# Designing a minibinder against Campylobacter ZapA

The surface covered on ZapA, a Campylobacter cell division protein, is a largely hydrophobic patch where helices meet strands, with charged residues around its rim. A 74-residue minibinder lays two helices across it.

Target sequence: MTEIVLSITAKANKDYTVKLDDSFAEAFERDLERLLDGKKQFEVKDLLHAFMQKCHEYYEQETRINSLLGNIGSIAQSLDGKYKE

Starting binder: SSPAEEEAEEERLAAILVRLTVAQGRRLLPRLKSPAARRNFRALMEVVVEIKRDVLGDKEPELQRQLQELIRAA

Predicted structure:
């Protein structure tokens, strides 16, 4: 388990501690650093912006994966046709 | 802008963030298949509950209930 501290400036500065499994914590911290531009203390508006940015990135990734699966399927059908002759 | 206006805007943005978190959490929860994934989900939702309480206080009681429901279901 890994402890992550979220330092958030709202009505008052406060640290929020979350304990996460080690592998997820690594990915979560990398995303936090990237999405928050390396800020060590951030506001609610920064979290909202990061959330929206992550949602957009997920949408783009999903679109790319679906396109690749379509390409793989087309290649597989082409190869199958060659060997059925 | 004034401190009161900044506080009101922050509360509005927090409510939006929590509402989106609930919506995404409801979609994600049925897809969490391992105990580790559910544990991580619950831990993050508990932080969101703390943030909501600190920023919104007694406002948005339905959002509070919805977050607690997600925690219980995980």
């Amino acid at each position: 388990m890994t402890e992550i501290v979220l330092s958030i400036t709202a009505k008052a500065n406060k640290d929020y501690t979350v304990k996460l499994d080690d592998s997820f914590a690594e990915a979560f911290e990398r995303d936090l650093e990237r999405l928050l531009d390396g800020k060590k203390q951030f506001e609610v508006k920064d979290l909202l912006h990061a959330f929206m940015q992550k949602c957009h990135e997920y949408y783009e990734q999903e679109t790319r994966i679906n396109s690749l699966l379509g390409n793989i399927g087309s290649i597989a059908q082409s190869l199958d046709g060659k060997y059925k002759e | 802008s004034s401190p009161a206006e900044e506080e009101a805007e922050e509360e509005r943005l927090a409510a939006i963030l929590v509402r989106l978190t609930v919506a995404q959490g409801r979609r994600l929860l049925p897809r969490l298949k391992s105990p580790a994934a559910r544990r991580n989900f619950r831990a993050l939702m508990e932080v969101v509950v703390e943030i909501k309480r600190d920023v919104l206080g007694d406002k948005e009681p339905e959002l509070q209930r919805q977050l607690q429901e997600l925690i219980r279901a995980a």

Binder helix 1 lies mainly against the target's helical residues V44, L48 and F51, while helix 2 follows the strand residues Y16, V18 and L20. All structures and changes in binding here come from computation, not experiment. Each candidate mutates the running best, initially the starting binder, and is compared with it. Mutations always refer to binder residues.

## Candidate 1: V18I and L28Q

Neither V18 nor L28, both in helix 1, makes steady contact with the target. Predicted affinity increases, and this candidate becomes the running best. The new residues also lack steady contacts, so the interface does not explain the gain, and neither mutation can be credited alone.

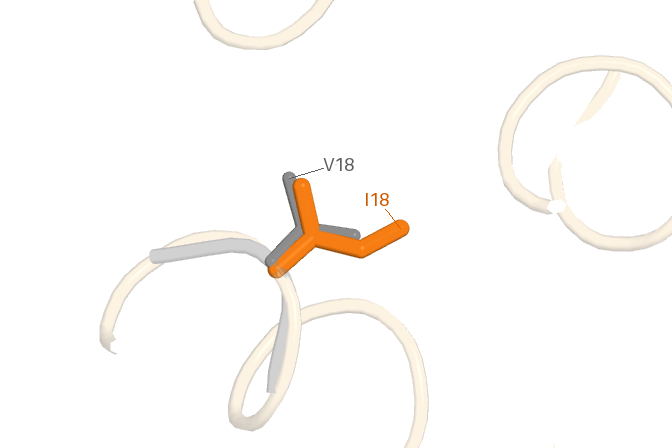
V18I, with no target residue near enough to draw; close-ups show old side chains in gray, new ones in orange and target residues in blue. Throughout, dashed lines are the polar contacts of just the one model drawn; the text follows the consensus of the predictions, so the two can differ.

## Candidate 2: L13M and D54E

In helix 1, L13 rests against target K45. In helix 2, D54 forms a salt bridge with target K14 and a hydrogen bond with target Y16. The pair is predicted to destabilize the complex. M13 adds target L48, which binder I16 loses, while E54 makes neither of the aspartate's bonds. Glutamate keeps the charge, but its extra methylene may misplace the carboxylate.

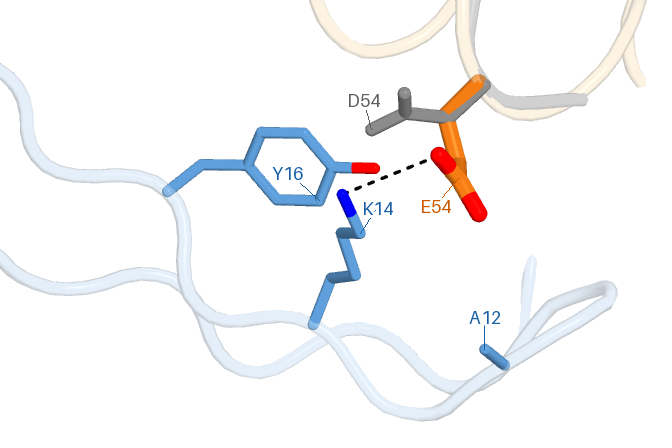
D54E with target A12, K14 and Y16.

## Candidate 3: L17S

L17 of helix 1 sits against target L47, L48 and F51. Predicted affinity decreases sharply. Serine only grazes target V44 and L48, and binder I16 loses its contact with L48. A small polar side chain probably leaves this hydrophobic patch unfilled.

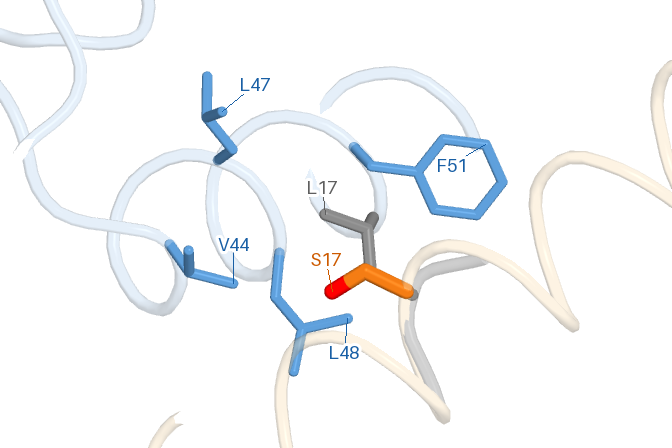
L17S with target V44, L47, L48 and F51.

## Candidate 4: L44F

From helix 2, L44 contacts target L20, F24 and F28. The candidate is a poorer predicted binder. Phenylalanine retains only F28, although binder R31 gains a hydrogen bond to target Y58. The rigid ring seems to fit this cluster less well than branched leucine.

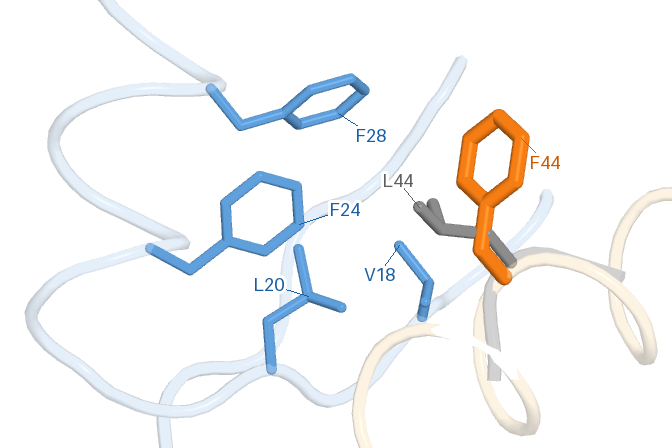
L44F with target V18, L20, F24 and F28.

## Candidate 5: L13I and L17F

L13 touches target K45, and L17 touches target L47, L48 and F51. Predicted affinity is essentially unchanged, so the running best stays. Both replacements keep these partners and add target V44, with I13 also reaching L48. The region appears to tolerate other large hydrophobic residues, though extra contacts bring no evident benefit.

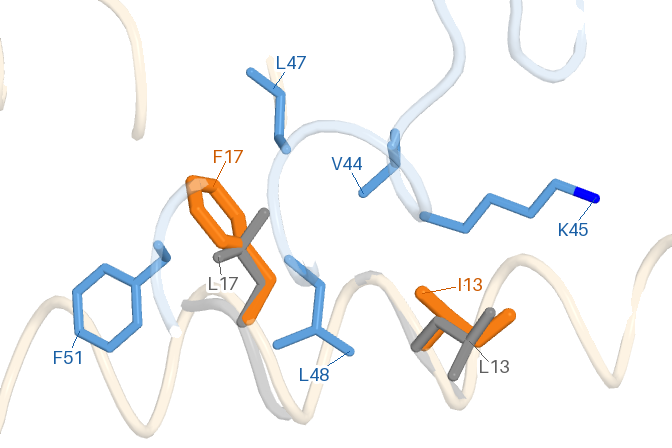
L17F and L13I with target V44, K45, L47, L48 and F51.

## Candidate 6: L13A and L44F

L13 lies against target K45, and L44 against target L20, F24 and F28. Together these mutations are expected to reduce affinity greatly. F44 again keeps only F28, while A13 still touches K45. The loss exceeds that of L44F alone, suggesting that bulk at position 13 matters beyond simply touching the lysine.

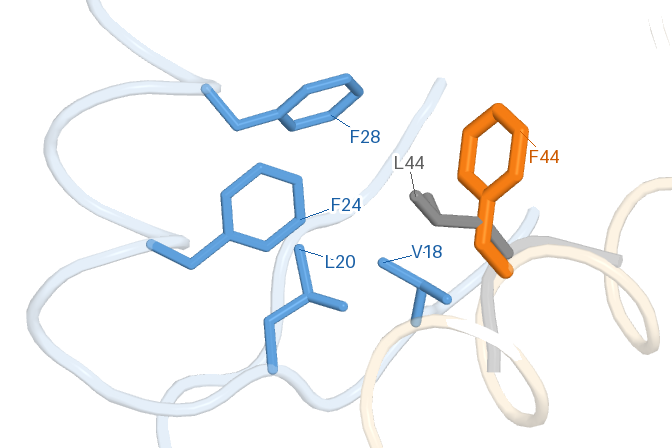
L44F with target V18, L20, F24 and F28.

## Candidate 7: L20W and R31K

In helix 1, binder L20 contacts target F51, and R31 brushes target Y58. Predicted affinity decreases. W20 spreads over target L48, F51 and M52, but binder I16 loses L48, and K31 has no steady partner. The indole may crowd its neighbor, though the lysine could also contribute.

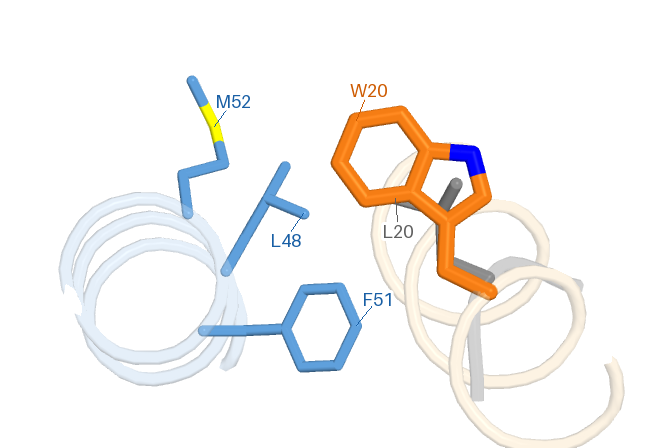
L20W with target L48, F51 and M52.

## Candidate 8: T21I

T21, in helix 1, only skims target F51. The mutation is predicted to stabilize the complex and joins the running best. I21 packs against F51, and binder R31 gains a hydrogen bond to target Y58 and a salt bridge with target E62. Isoleucine keeps threonine's branching but replaces its hydroxyl with hydrocarbon, which likely suits the aromatic ring and may help seat the helix.

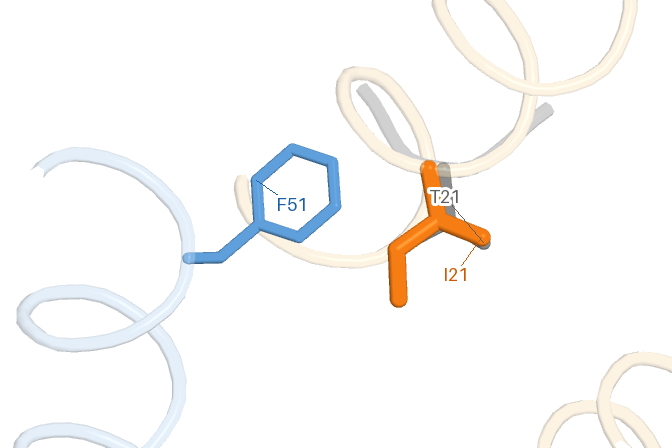
T21I with target F51.

## Candidate 9: Q28V and E50R

Q28 lightly touches target Y58, while E50 of helix 2 lies against target Y16. This is a poorer predicted binder. R50 keeps Y16 and hydrogen-bonds to the backbone of target T17, but V28 has no steady contact and binder R31 loses both its bonds. Those losses, or the charge reversal, may outweigh the new bond.

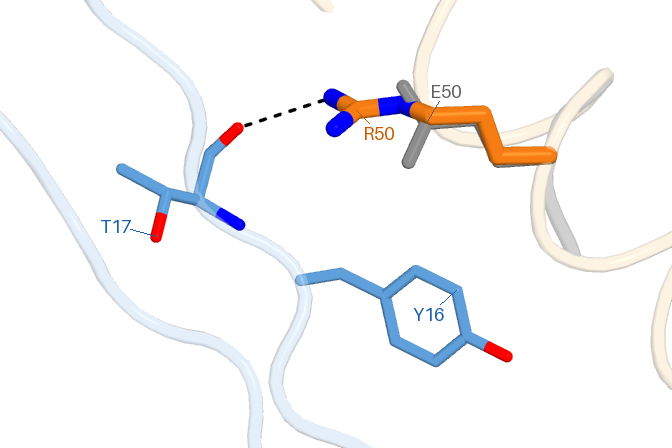
E50R with target Y16 and T17.

## Candidate 10: L20Q and A36S

Binder L20 rests on target F51, and A36 of helix 2 grazes target D21. The pair is expected to reduce affinity. Q20 still meets F51, S36 hydrogen-bonds to D21, and binder L13 reaches target L48. Placing a polar amide against the ring plausibly costs more than these additions return.

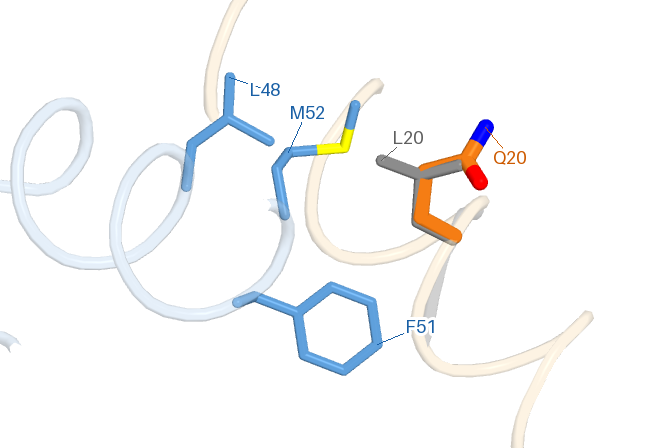
L20Q with target L48, F51 and M52.

## Candidate 11: L13I and E50R

L13 contacts target K45, and E50 contacts target Y16. Predicted affinity decreases. I13 adds target V44 and L48, and R50 again bonds to the target T17 backbone. Both candidates containing E50R fare poorly, which casts suspicion on the arginine, perhaps because target K14 lies on the same strand and shares its charge. Neither candidate isolates it.

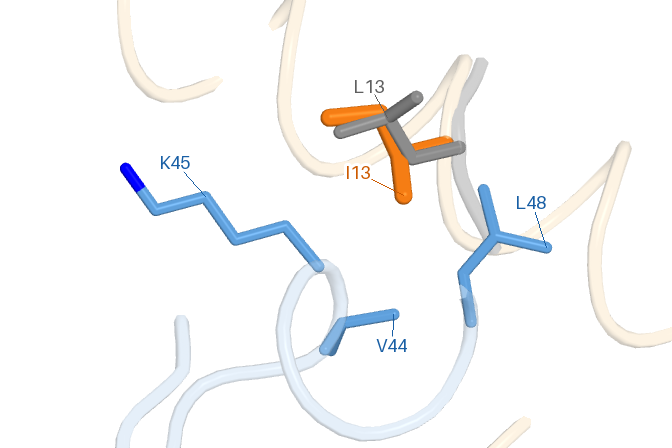
L13I with target V44, K45 and L48.

## Candidate 12: E7Q and Q28L

E7 of helix 1 forms a salt bridge with target K11, and Q28 brushes target Y58. These mutations are predicted to destabilize the complex. Q7 touches K11 without the bridge, binder E11 and V55 lose their bonds to that lysine, and L28 has no steady partner. A loosened hold on K11 is a plausible cause, although restoring leucine at 28 may also matter.

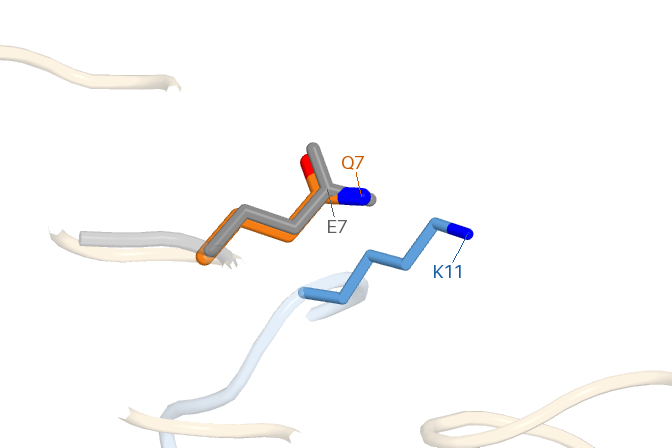
E7Q with target K11.

## Candidate 13: A14I and L20R

In helix 1, A14 just reaches target V44, and binder L20 contacts target F51. Predicted affinity decreases steeply. I14 packs against V44 and R20 against target F51 and M52, while binder I16 loses target L48 and R31 loses its salt bridge. Burying a charge among hydrophobic residues is probably costly, and the added bulk at 14 could compound it.

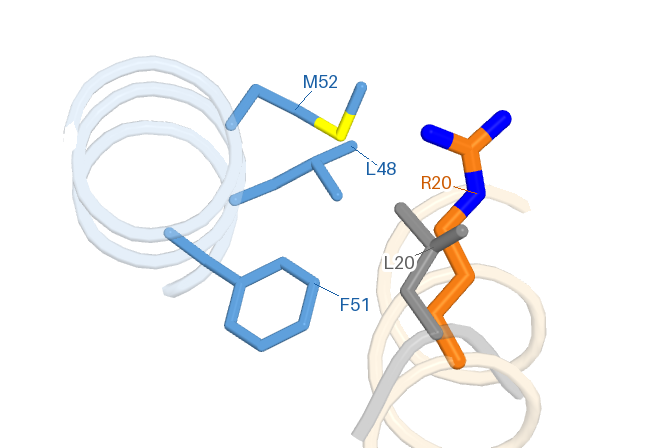
L20R with target L48, F51 and M52.

## Candidate 14: I16V and L20Y

I16 of helix 1 touches target L48, and binder L20 touches target F51. The result is a poorer predicted binder. V16 keeps L48, while Y20 covers target L48, F51 and M52. As with tryptophan, wider coverage may come with a worse fit, though the smaller valine could share the blame.

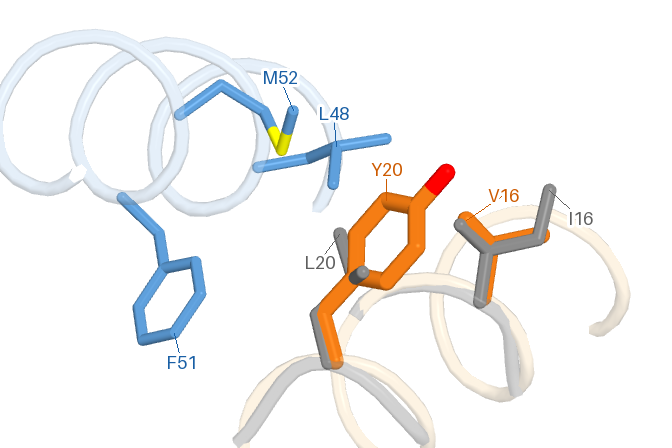
L20Y and I16V with target L48, F51 and M52.

## Candidate 15: A43Y

A43, in helix 2, makes glancing contact with target V18, K19 and L20. This mutation is expected to reduce affinity. Tyrosine lies against target M1 and K19 instead. There may be too little room for a ring where the helix passes the strand.

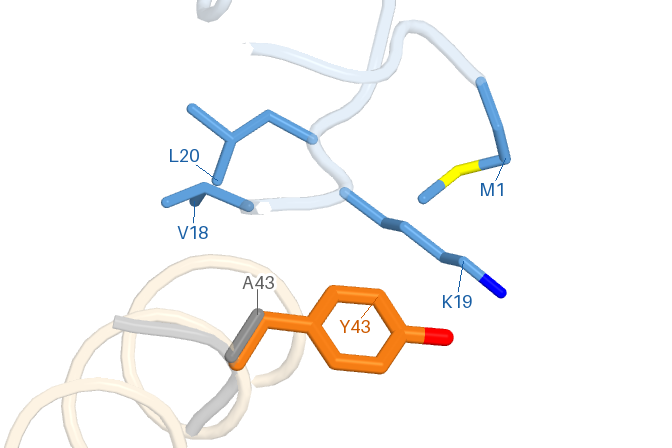
A43Y with target M1, V18, K19 and L20.

## Candidate 16: R39Q

R39 of helix 2 forms a salt bridge with target D21. Predicted affinity holds about level, and the mutation is not kept. Q39 has no steady partner, while binder N40 trades packing against D21 for an additional hydrogen bond to it. Either that compensates, or the bridge contributes little.

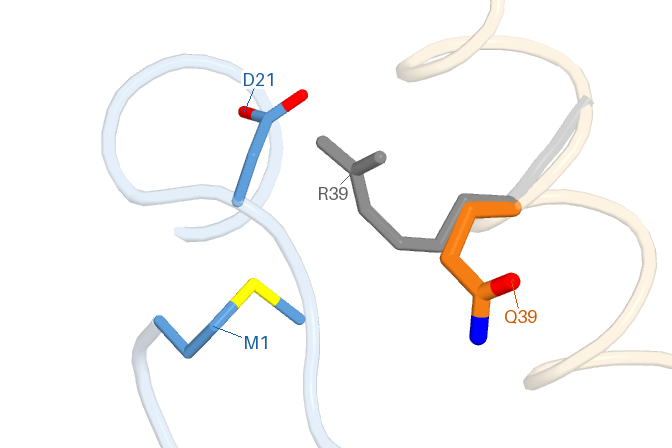
R39Q with target M1 and D21.

## Candidate 17: E60N

E60 sits in a binder loop without steady target contact. The candidate is neither a better nor a poorer predicted binder to any clear degree, and the running best stands. N60 also stays clear of the target, which probably explains the indifference.

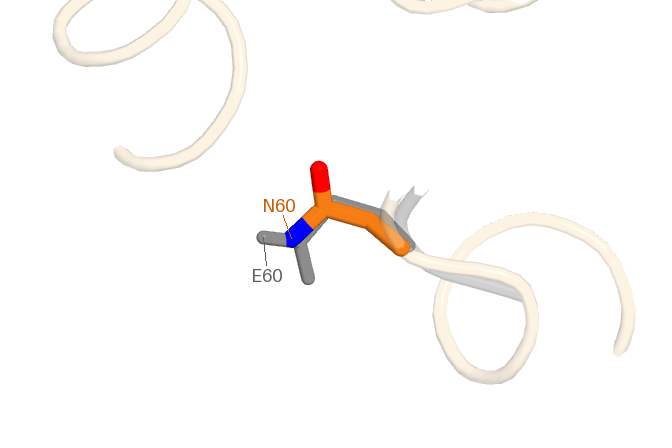
E60N, with no target residue near enough to draw.

## Candidate 18: I21L and N40G

I21 contacts target F51. N40 of helix 2 nestles against target L20, D21 and F24, hydrogen-bonding to the D21 backbone. The pair is predicted to destabilize the complex. L21 keeps F51, but G40 loses the bond and most of the packing, and binder L44 shifts from target L20 to V18. Glycine is the likelier culprit, since it removes a side chain and tends to weaken helices.

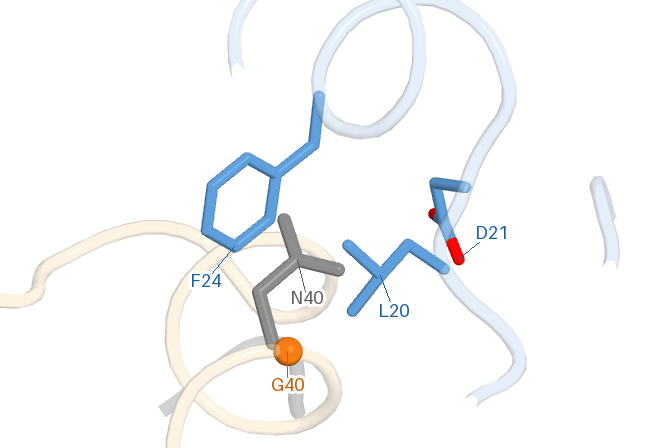
N40G with target L20, D21 and F24.

## Candidate 19: E10I and E50L

E10 of helix 1 touches target A10 and V44 and hydrogen-bonds to the target K11 backbone, while E50 lies against target Y16. The pair is expected to enhance affinity and is carried forward. I10 retains only A10, L50 retains Y16, and binder E7 loses its salt bridge with K11. The contacts alone do not explain the gain. Hydrocarbon may be cheaper to bury here than carboxylate, but the two mutations are not separated.

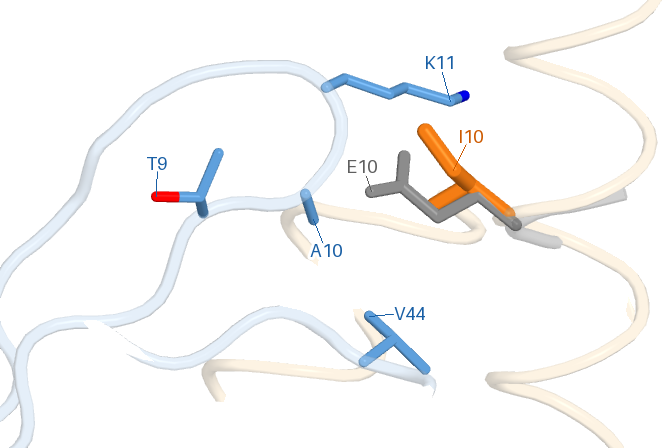
E10I with target T9, A10, K11 and V44.

## What this target wants from a binder

The best design overall carries E10I, V18I, T21I, L28Q and E50L. It is a far better predicted binder than the start, with a confidently modelled interface.

Final binder: SSPAEEEAEIERLAAILIRLIVAQGRRQLPRLKSPAARRNFRALMEVVVLIKRDVLGDKEPELQRQLQELIRAA

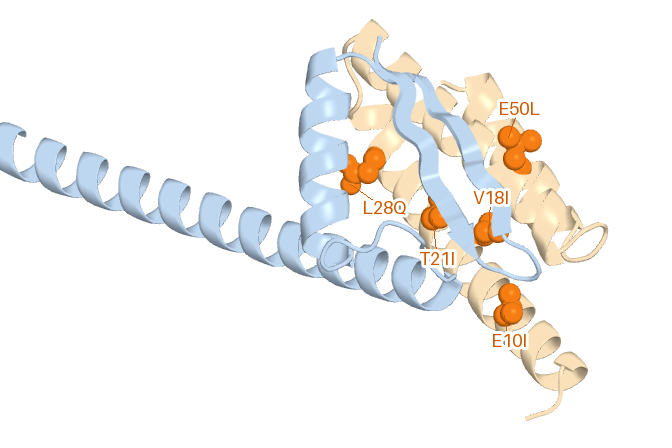
The final complex, with the target in pale blue, the binder in pale orange and side chains that differ from the start as orange spheres.

The predictions favor a hydrophobic face on helix 1. Binder L13, I16, L17, L20 and I21 cover the patch around target K45, L48 and F51. Positions 13 and 17 appear to need bulk, and isoleucine beats threonine at 21. Every candidate replacing leucine at 20 fares worse, although each includes a second mutation.

On helix 2, the predictions favor leucine at 44 against target L20, F24 and F28, and alanine over tyrosine at 43. Nonpolar residues at 10 and 50, facing target A10 and Y16, help as a pair. The polar contacts that seem worth keeping join binder N40 to target D21, D54 to target K14 and Y16, E11 to target K11, and R31 to target Y58 and E62. Binder R39 appears dispensable.

The predictions argue against polar or charged side chains in the hydrophobic patch, rings at binder positions 20, 43 and 44, and probably arginine at 50. Additional contacts alone are a poor guide to predicted affinity.